The binder covers a patch of helix, strand and loop on a bacterial putative Se/S carrier protein-like domain-containing protein, a surface that mixes nonpolar and charged side chains.

Target sequence: MKFERYIYLMVRDGLIIFNSVHKVMSAEKYLKSCGVNAKVMPVPRQLSSDCGLALVFPLDELEVTRTVLAEPEYAEHSLYALEAGGEYRLMR

Starting design, a 65-residue helical minibinder: MTIEEMREKLKREFRELGGRENFDSAADFEEFIDPMAYQIVEYREEGELAQAEKHERAAAEYAAQ

Predicted starting complex, target first:
Amino acid sequence: MKFERYIYLMVRDGLIIFNSVHKVMSAEKYLKSCGVNAKVMPVPRQLSSDCGLALVFPLDELEVTRTVLAEPEYAEHSLYALEAGGEYRLMR
Amino acid sequence: MTIEEMREKLKREFRELGGRENFDSAADFEEFIDPMAYQIVEYREEGELAQAEKHERAAAEYAAQ
Repeated sequence: MKFERYIYLMVRDGLIIFNSVHKVMSAEKYLKSCGVNAKVMPVPRQLSSDCGLALVFPLDELEVTRTVLAEPEYAEHSLYALEAGGEYRLMR
Repeated sequence: MTIEEMREKLKREFRELGGRENFDSAADFEEFIDPMAYQIVEYREEGELAQAEKHERAAAEYAAQ
């Protein structure tokens, strides 16, 4: 099994950071139930979080994803876009 | 510890705590385990022990849910 297929797949170019593992897991399940291709991954080294895990998802599913993130239990999050140069840009 | 040894440690932990059930397939499980194991070992090798421990704790929390 090759590491390159686990280094933040390019097809999932959106990244969400929460402040707890519980929120990561609950958001993953909710996003998947809404048809978002979300997956739990370790937080990239260039970013930081209190809990060490993040969600990745395809940015072409951003509209649905933002609807989920608008729920009160997910209000405290940071949303990033992976850019062509390999850097994450914080999104509003 | 090698990346493969860390992978096996994490996989055993997930099975023991019940968290293997968080994944729909073996492939999805491996896709989580591999980068976790890689980053933990990399942090340890660089002397970033607090970061390694944070990731190990996060994995344990995910495994227990």

All structures and outcomes here are computed, with nothing measured in a laboratory. Every mutation is in the binder, and each mutant is built from and compared with the reference, the best design so far.

How does the starting design respond to E30Q, F32Y and D34F?

Result: The mutant ranks far lower, with no reliable placement on the target. Of these helix 2 residues, only F32 has steady contacts in the reference, against target V40 and L53. A hydroxyl may suit that nonpolar patch poorly, though the other mutations could share the blame.

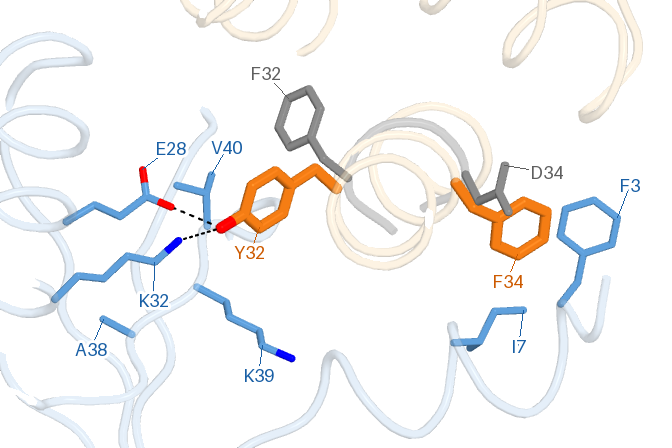
F32Y and D34F near target K39 and V40, with old side chains gray, new ones orange and target residues blue. Here and below, any dashes link polar atoms that lie close in one sampled model; the text goes by what most predictions agree on, which may be fewer bonds.

What do M36N, E42D and Q65M do together?

Result: They are predicted to diminish binding sharply, leaving the pose uncertain. In the reference, M36 lies against target P42 and L53, E42 forms a salt bridge with target R45, and Q65 hydrogen-bonds to target H22. Polar asparagine may fit poorly, and the shorter aspartate may not reach its partner.

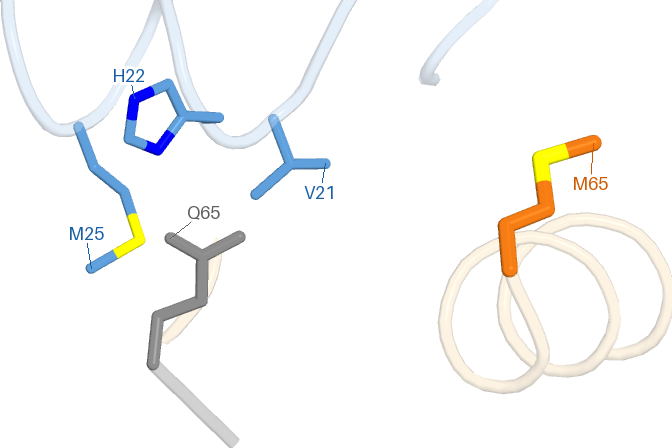
Q65M, overlaid on the reference pose, beside target V21, H22 and M25.

Where does a mutant with Y38R, E42D, Y43I and K54R rank?

Result: Far lower, without a dependable pose. Y38 has no steady contact in the reference, but E42 and Y43 both engage target R45, while K54 touches target C51 and hydrogen-bonds to the target S49 backbone. Disturbing both attachments to this loop plausibly explains the loss.

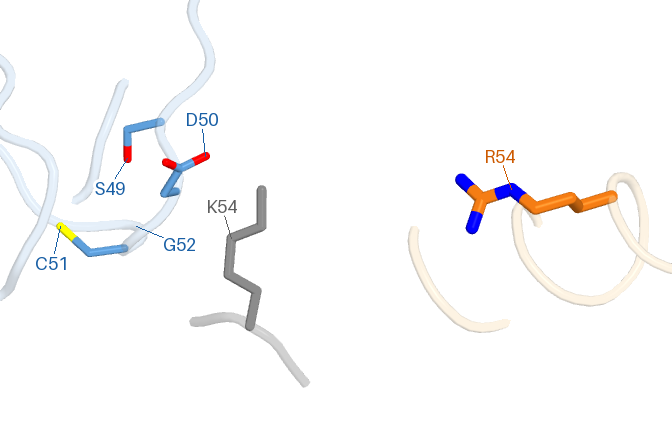
K54R, overlaid on the reference pose, beside target S49 to G52.

What follows from I3L, N22L, E31H and E42Y?

Result: The design ranks far lower and cannot be placed with confidence. I3 and N22 make little or no contact in the reference, whereas E31 and E42 pair with target K39 and R45, respectively. Removing those acids is a likely cost.

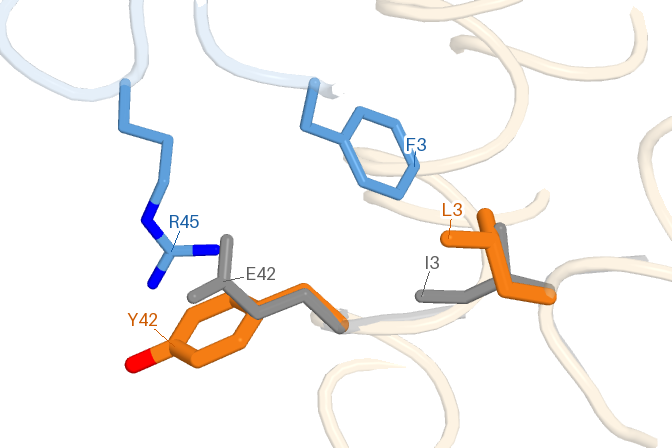
E42Y and I3L, overlaid on the reference pose, with target F3 and R45.

How do N22V, F32I, E46N and Y62K fare?

Result: Predicted binding is greatly diminished, and the pose is unresolved. The mutations remove an acid paired with target R45 and the aromatic rings covering target V40 and L53. Lysine would also bring charge to that nonpolar patch, but these effects cannot be separated.

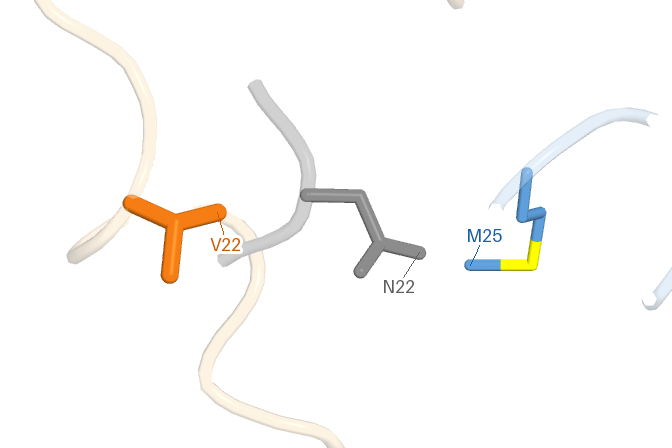
N22V, overlaid on the reference pose, near target M25.

What does H55L do alone?

Result: It is predicted to boost binding, and this mutant becomes the reference. Both side chains reach from helix 3 to target G52. Glycine leaves its backbone exposed, and nonpolar leucine may cover it more favorably than histidine. Elsewhere, F32 loses target L53 and Q39 loses its hydrogen bond to the target V43 backbone, so the contacts alone do not explain the gain.

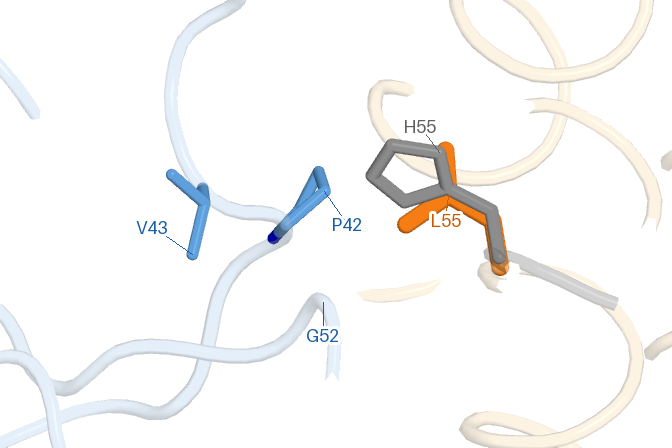
H55L with target P42, V43 and G52.

How does Q39E compare with the reference?

Result: It ranks lower. This helix 2 position still touches target P42, and its contact with target R45 becomes a salt bridge. However, E42 loses its own bridge to that arginine, and Y62 loses target L53. The new acid appears to compete for a partner that is already served.

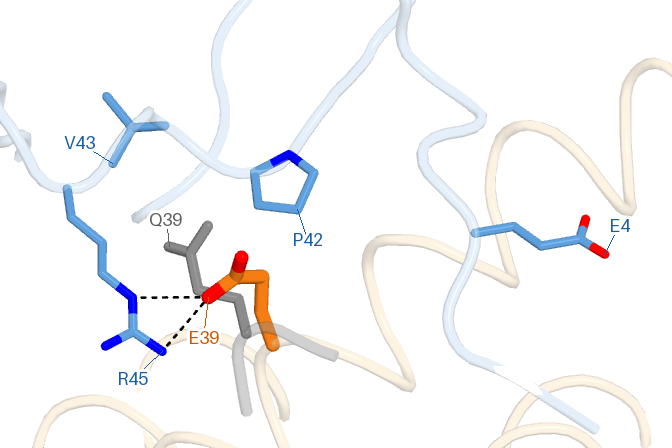
Q39E near target P42, V43 and R45.

What is the effect of E31T, K54Y and A58L?

Result: The trio is predicted to diminish binding. Position 31 gives up its contact with target Y8, and Y54 keeps target C51 but lacks lysine's backbone hydrogen bond. L58 reaches target V21 and G52 as well as L53, while the pose shifts and binder L55 moves from target G52 to C51. The added bulk may displace helix 3.

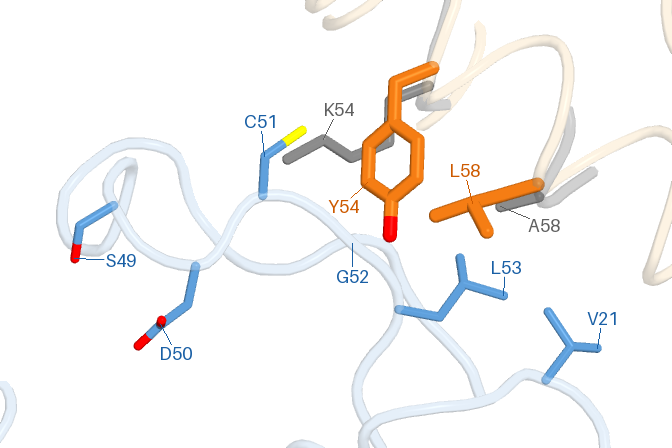
A58L and K54Y with target V21 and S49 to L53.

Where do P35Q, Q39M and Y62L leave the design?

Result: It ranks higher, and all three are carried forward. Q35 trades target Y8 for I7 and, like M39, stays against target P42. L62 keeps target M25 and L53 but gives up target V40 and a hydrogen bond to target E28. Meanwhile a binder loop engages: N22 meets target M25, F23 meets target V40, and D24 forms a salt bridge with target K32. The smaller leucine may make room for that loop, although no mutant isolates it.

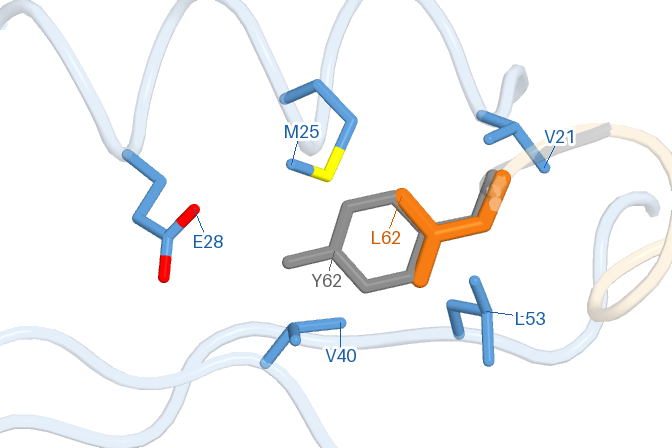
Y62L among target M25, E28, V40 and L53.

What happens with D24R, M39V and K54E?

Result: The mutant ranks far lower. V39 still touches target P42, but R24 loses the bridge to target K32, and E54 only grazes target S49 and D50. The pose shifts, and binder N22 and F23 lose their contacts. Both charge reversals could cause repulsion, at target K32 and D50.

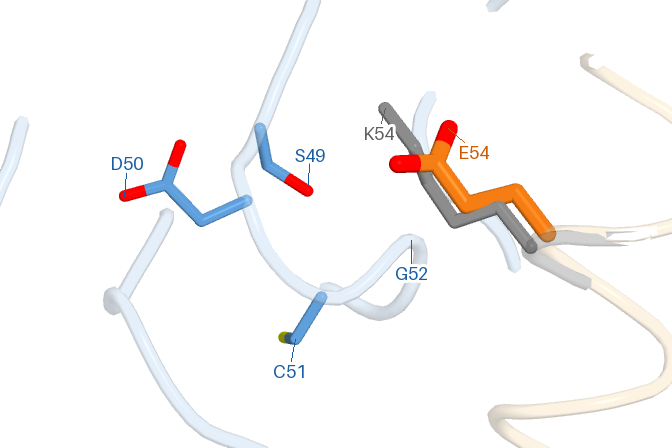
K54E beside target S49, D50, C51 and G52.

How does the reference take D24Q, F32V and Y43Q?

Result: These are predicted to diminish binding greatly, and no trustworthy pose emerges. Glutamine cannot replace D24's salt bridge with target K32. The aromatic rings also go, F32 from target V40, M41 and L53, and Y43 from target R45, and their smaller replacements probably cover less surface.

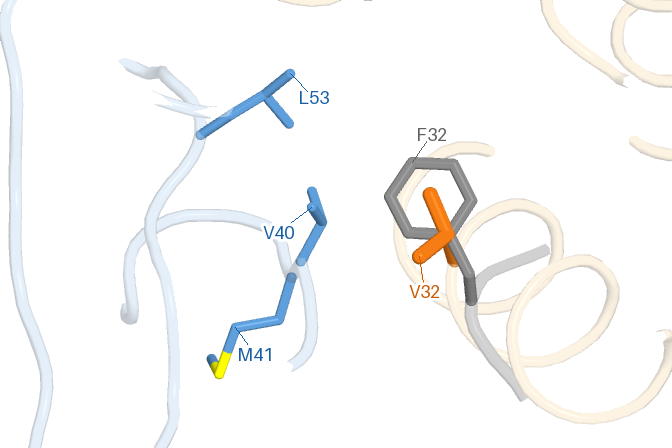
F32V with target V40, M41 and L53.

What comes of E30Y, Y43E and A58L?

Result: This combination ranks far lower. Position 30 still makes no steady contact. E43 gains a salt bridge to target R45 as E42 loses one, echoing Q39E. Position 58 moves from target L53 to G52, M36 also loses target L53, and K54 loses its backbone hydrogen bond. Competing acids and crowding are both plausible causes.

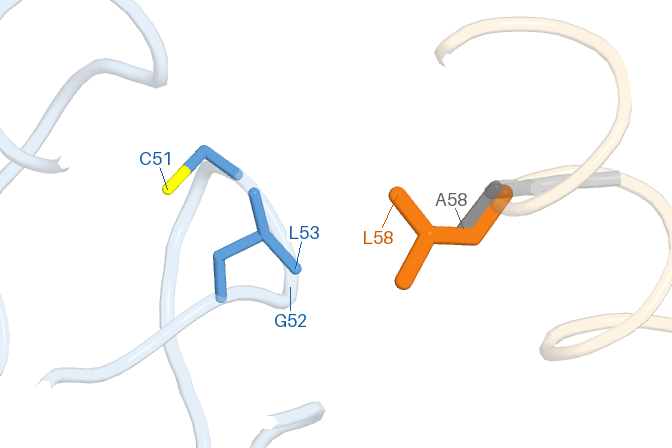
A58L near target C51, G52 and L53, with the old binder overlaid on the new pose.

How do I3P, K9R, I33L and L49E affect the ranking?

Result: The mutant ranks higher and becomes the reference. None of these positions, spread over the three helices, touches the target steadily before or after, so contacts offer no explanation. An effect on the binder's own fold is possible.

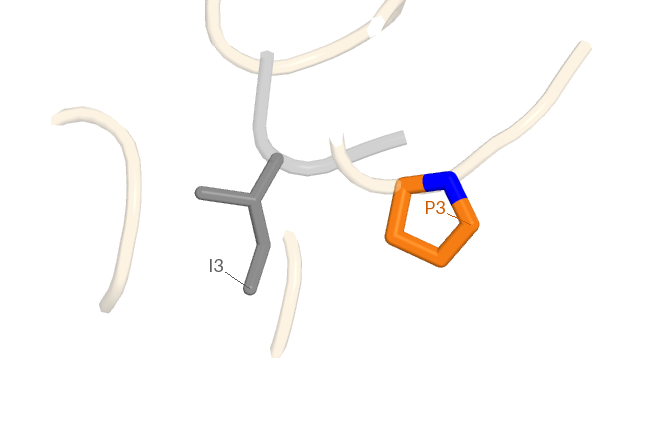
I3P, with the old binder overlaid on the new pose and no target residue close enough to draw.

What about M39Q, I40V, E42L and K54R?

Result: Predicted binding diminishes steeply, with the placement left in doubt. I40 has no steady contact in the reference, but M39 spans target P42, P44 and R45, and E42 pairs with that arginine. Leucine cannot form the salt bridge, and R54 may not reproduce lysine's fit along target S49 to G52.

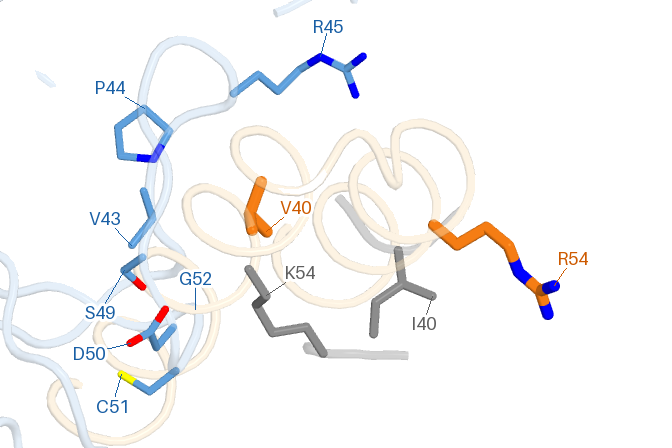
K54R and I40V, overlaid on the reference pose, with target R45 and S49 to G52.

What does Q65L do by itself?

Result: The ranking is about the same, so the reference stays. At the binder's C terminus, leucine replaces the hydrogen bond to target H22 with packing and keeps target M25, which binder N22 stops touching. That hydrogen bond seems replaceable.

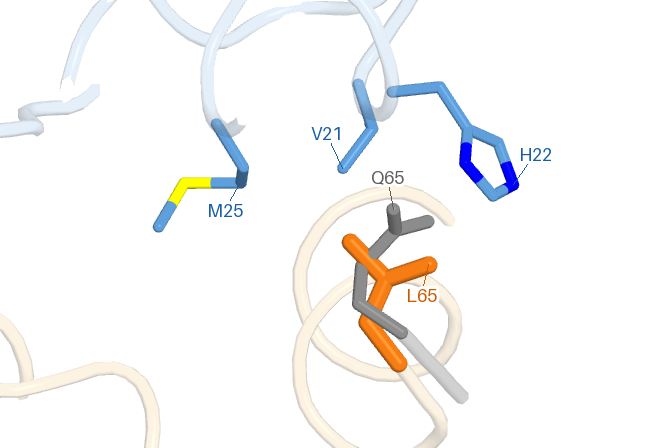
Q65L beside target V21, H22 and M25.

How does a mutant carrying Y38D, L55M and L62F compare?

Result: It ranks lower. M55 adds target P42, and F62 adds target V40 and L53. However, position 38 loses its hydrogen bond to the target M1 backbone, and K54 no longer rests against target C51 and G52. Those losses may outweigh the extra packing.

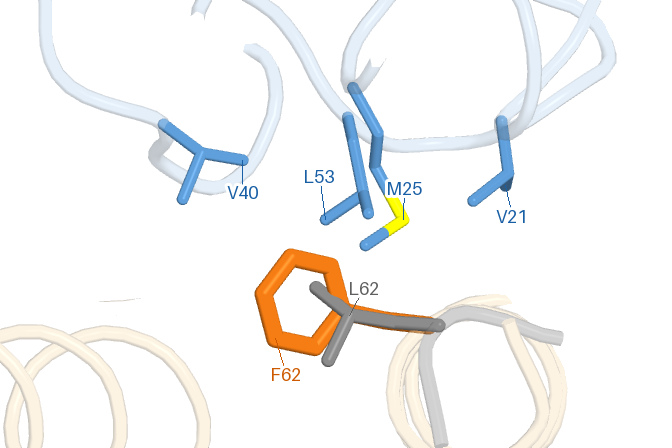
L62F with target V21, M25, V40 and L53.

The best design carries I3P, K9R, I33L, P35Q, Q39M, L49E, H55L and Y62L. It ranks far higher than the start, and its interface is predicted with confidence.

Its sequence: MTPEEMRERLKREFRELGGRENFDSAADFEEFLDQMAYMIVEYREEGEEAQAEKLERAAAELAAQ

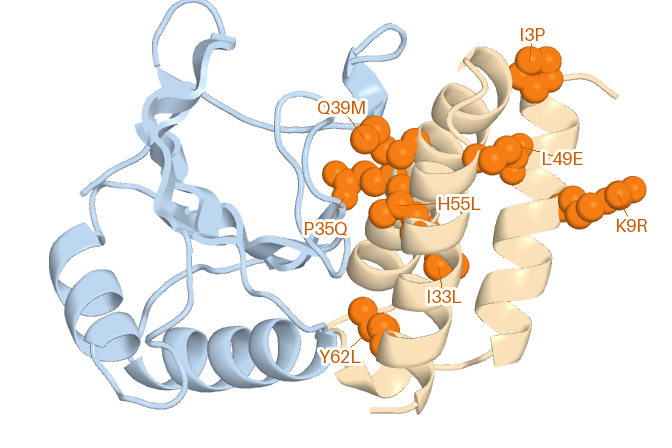
The whole final complex, with the target pale blue, the binder pale orange and side chains that differ from the start as orange spheres.

The predictions favor a nonpolar center on the binder: aromatic F32 over target V40, M41 and L53, and flexible M36 and M39 around target P42. On helix 3 they favor L55 against target G52, small A58 against target L53, and L62 against target M25. Only the gain from L55 is isolated, so most other preferences are inferred from combined mutations.

Around that center, they favor matched polar partners: acidic D24 for target K32, E42 and E46 with aromatic Y43 for target R45, and K54 along the target loop at S49 to G52. Position 65 accepts glutamine or leucine. The predictions argue against removing or reversing those charges, crowding more acids around target R45, putting polar groups into the center, or adding bulk at binder position 58.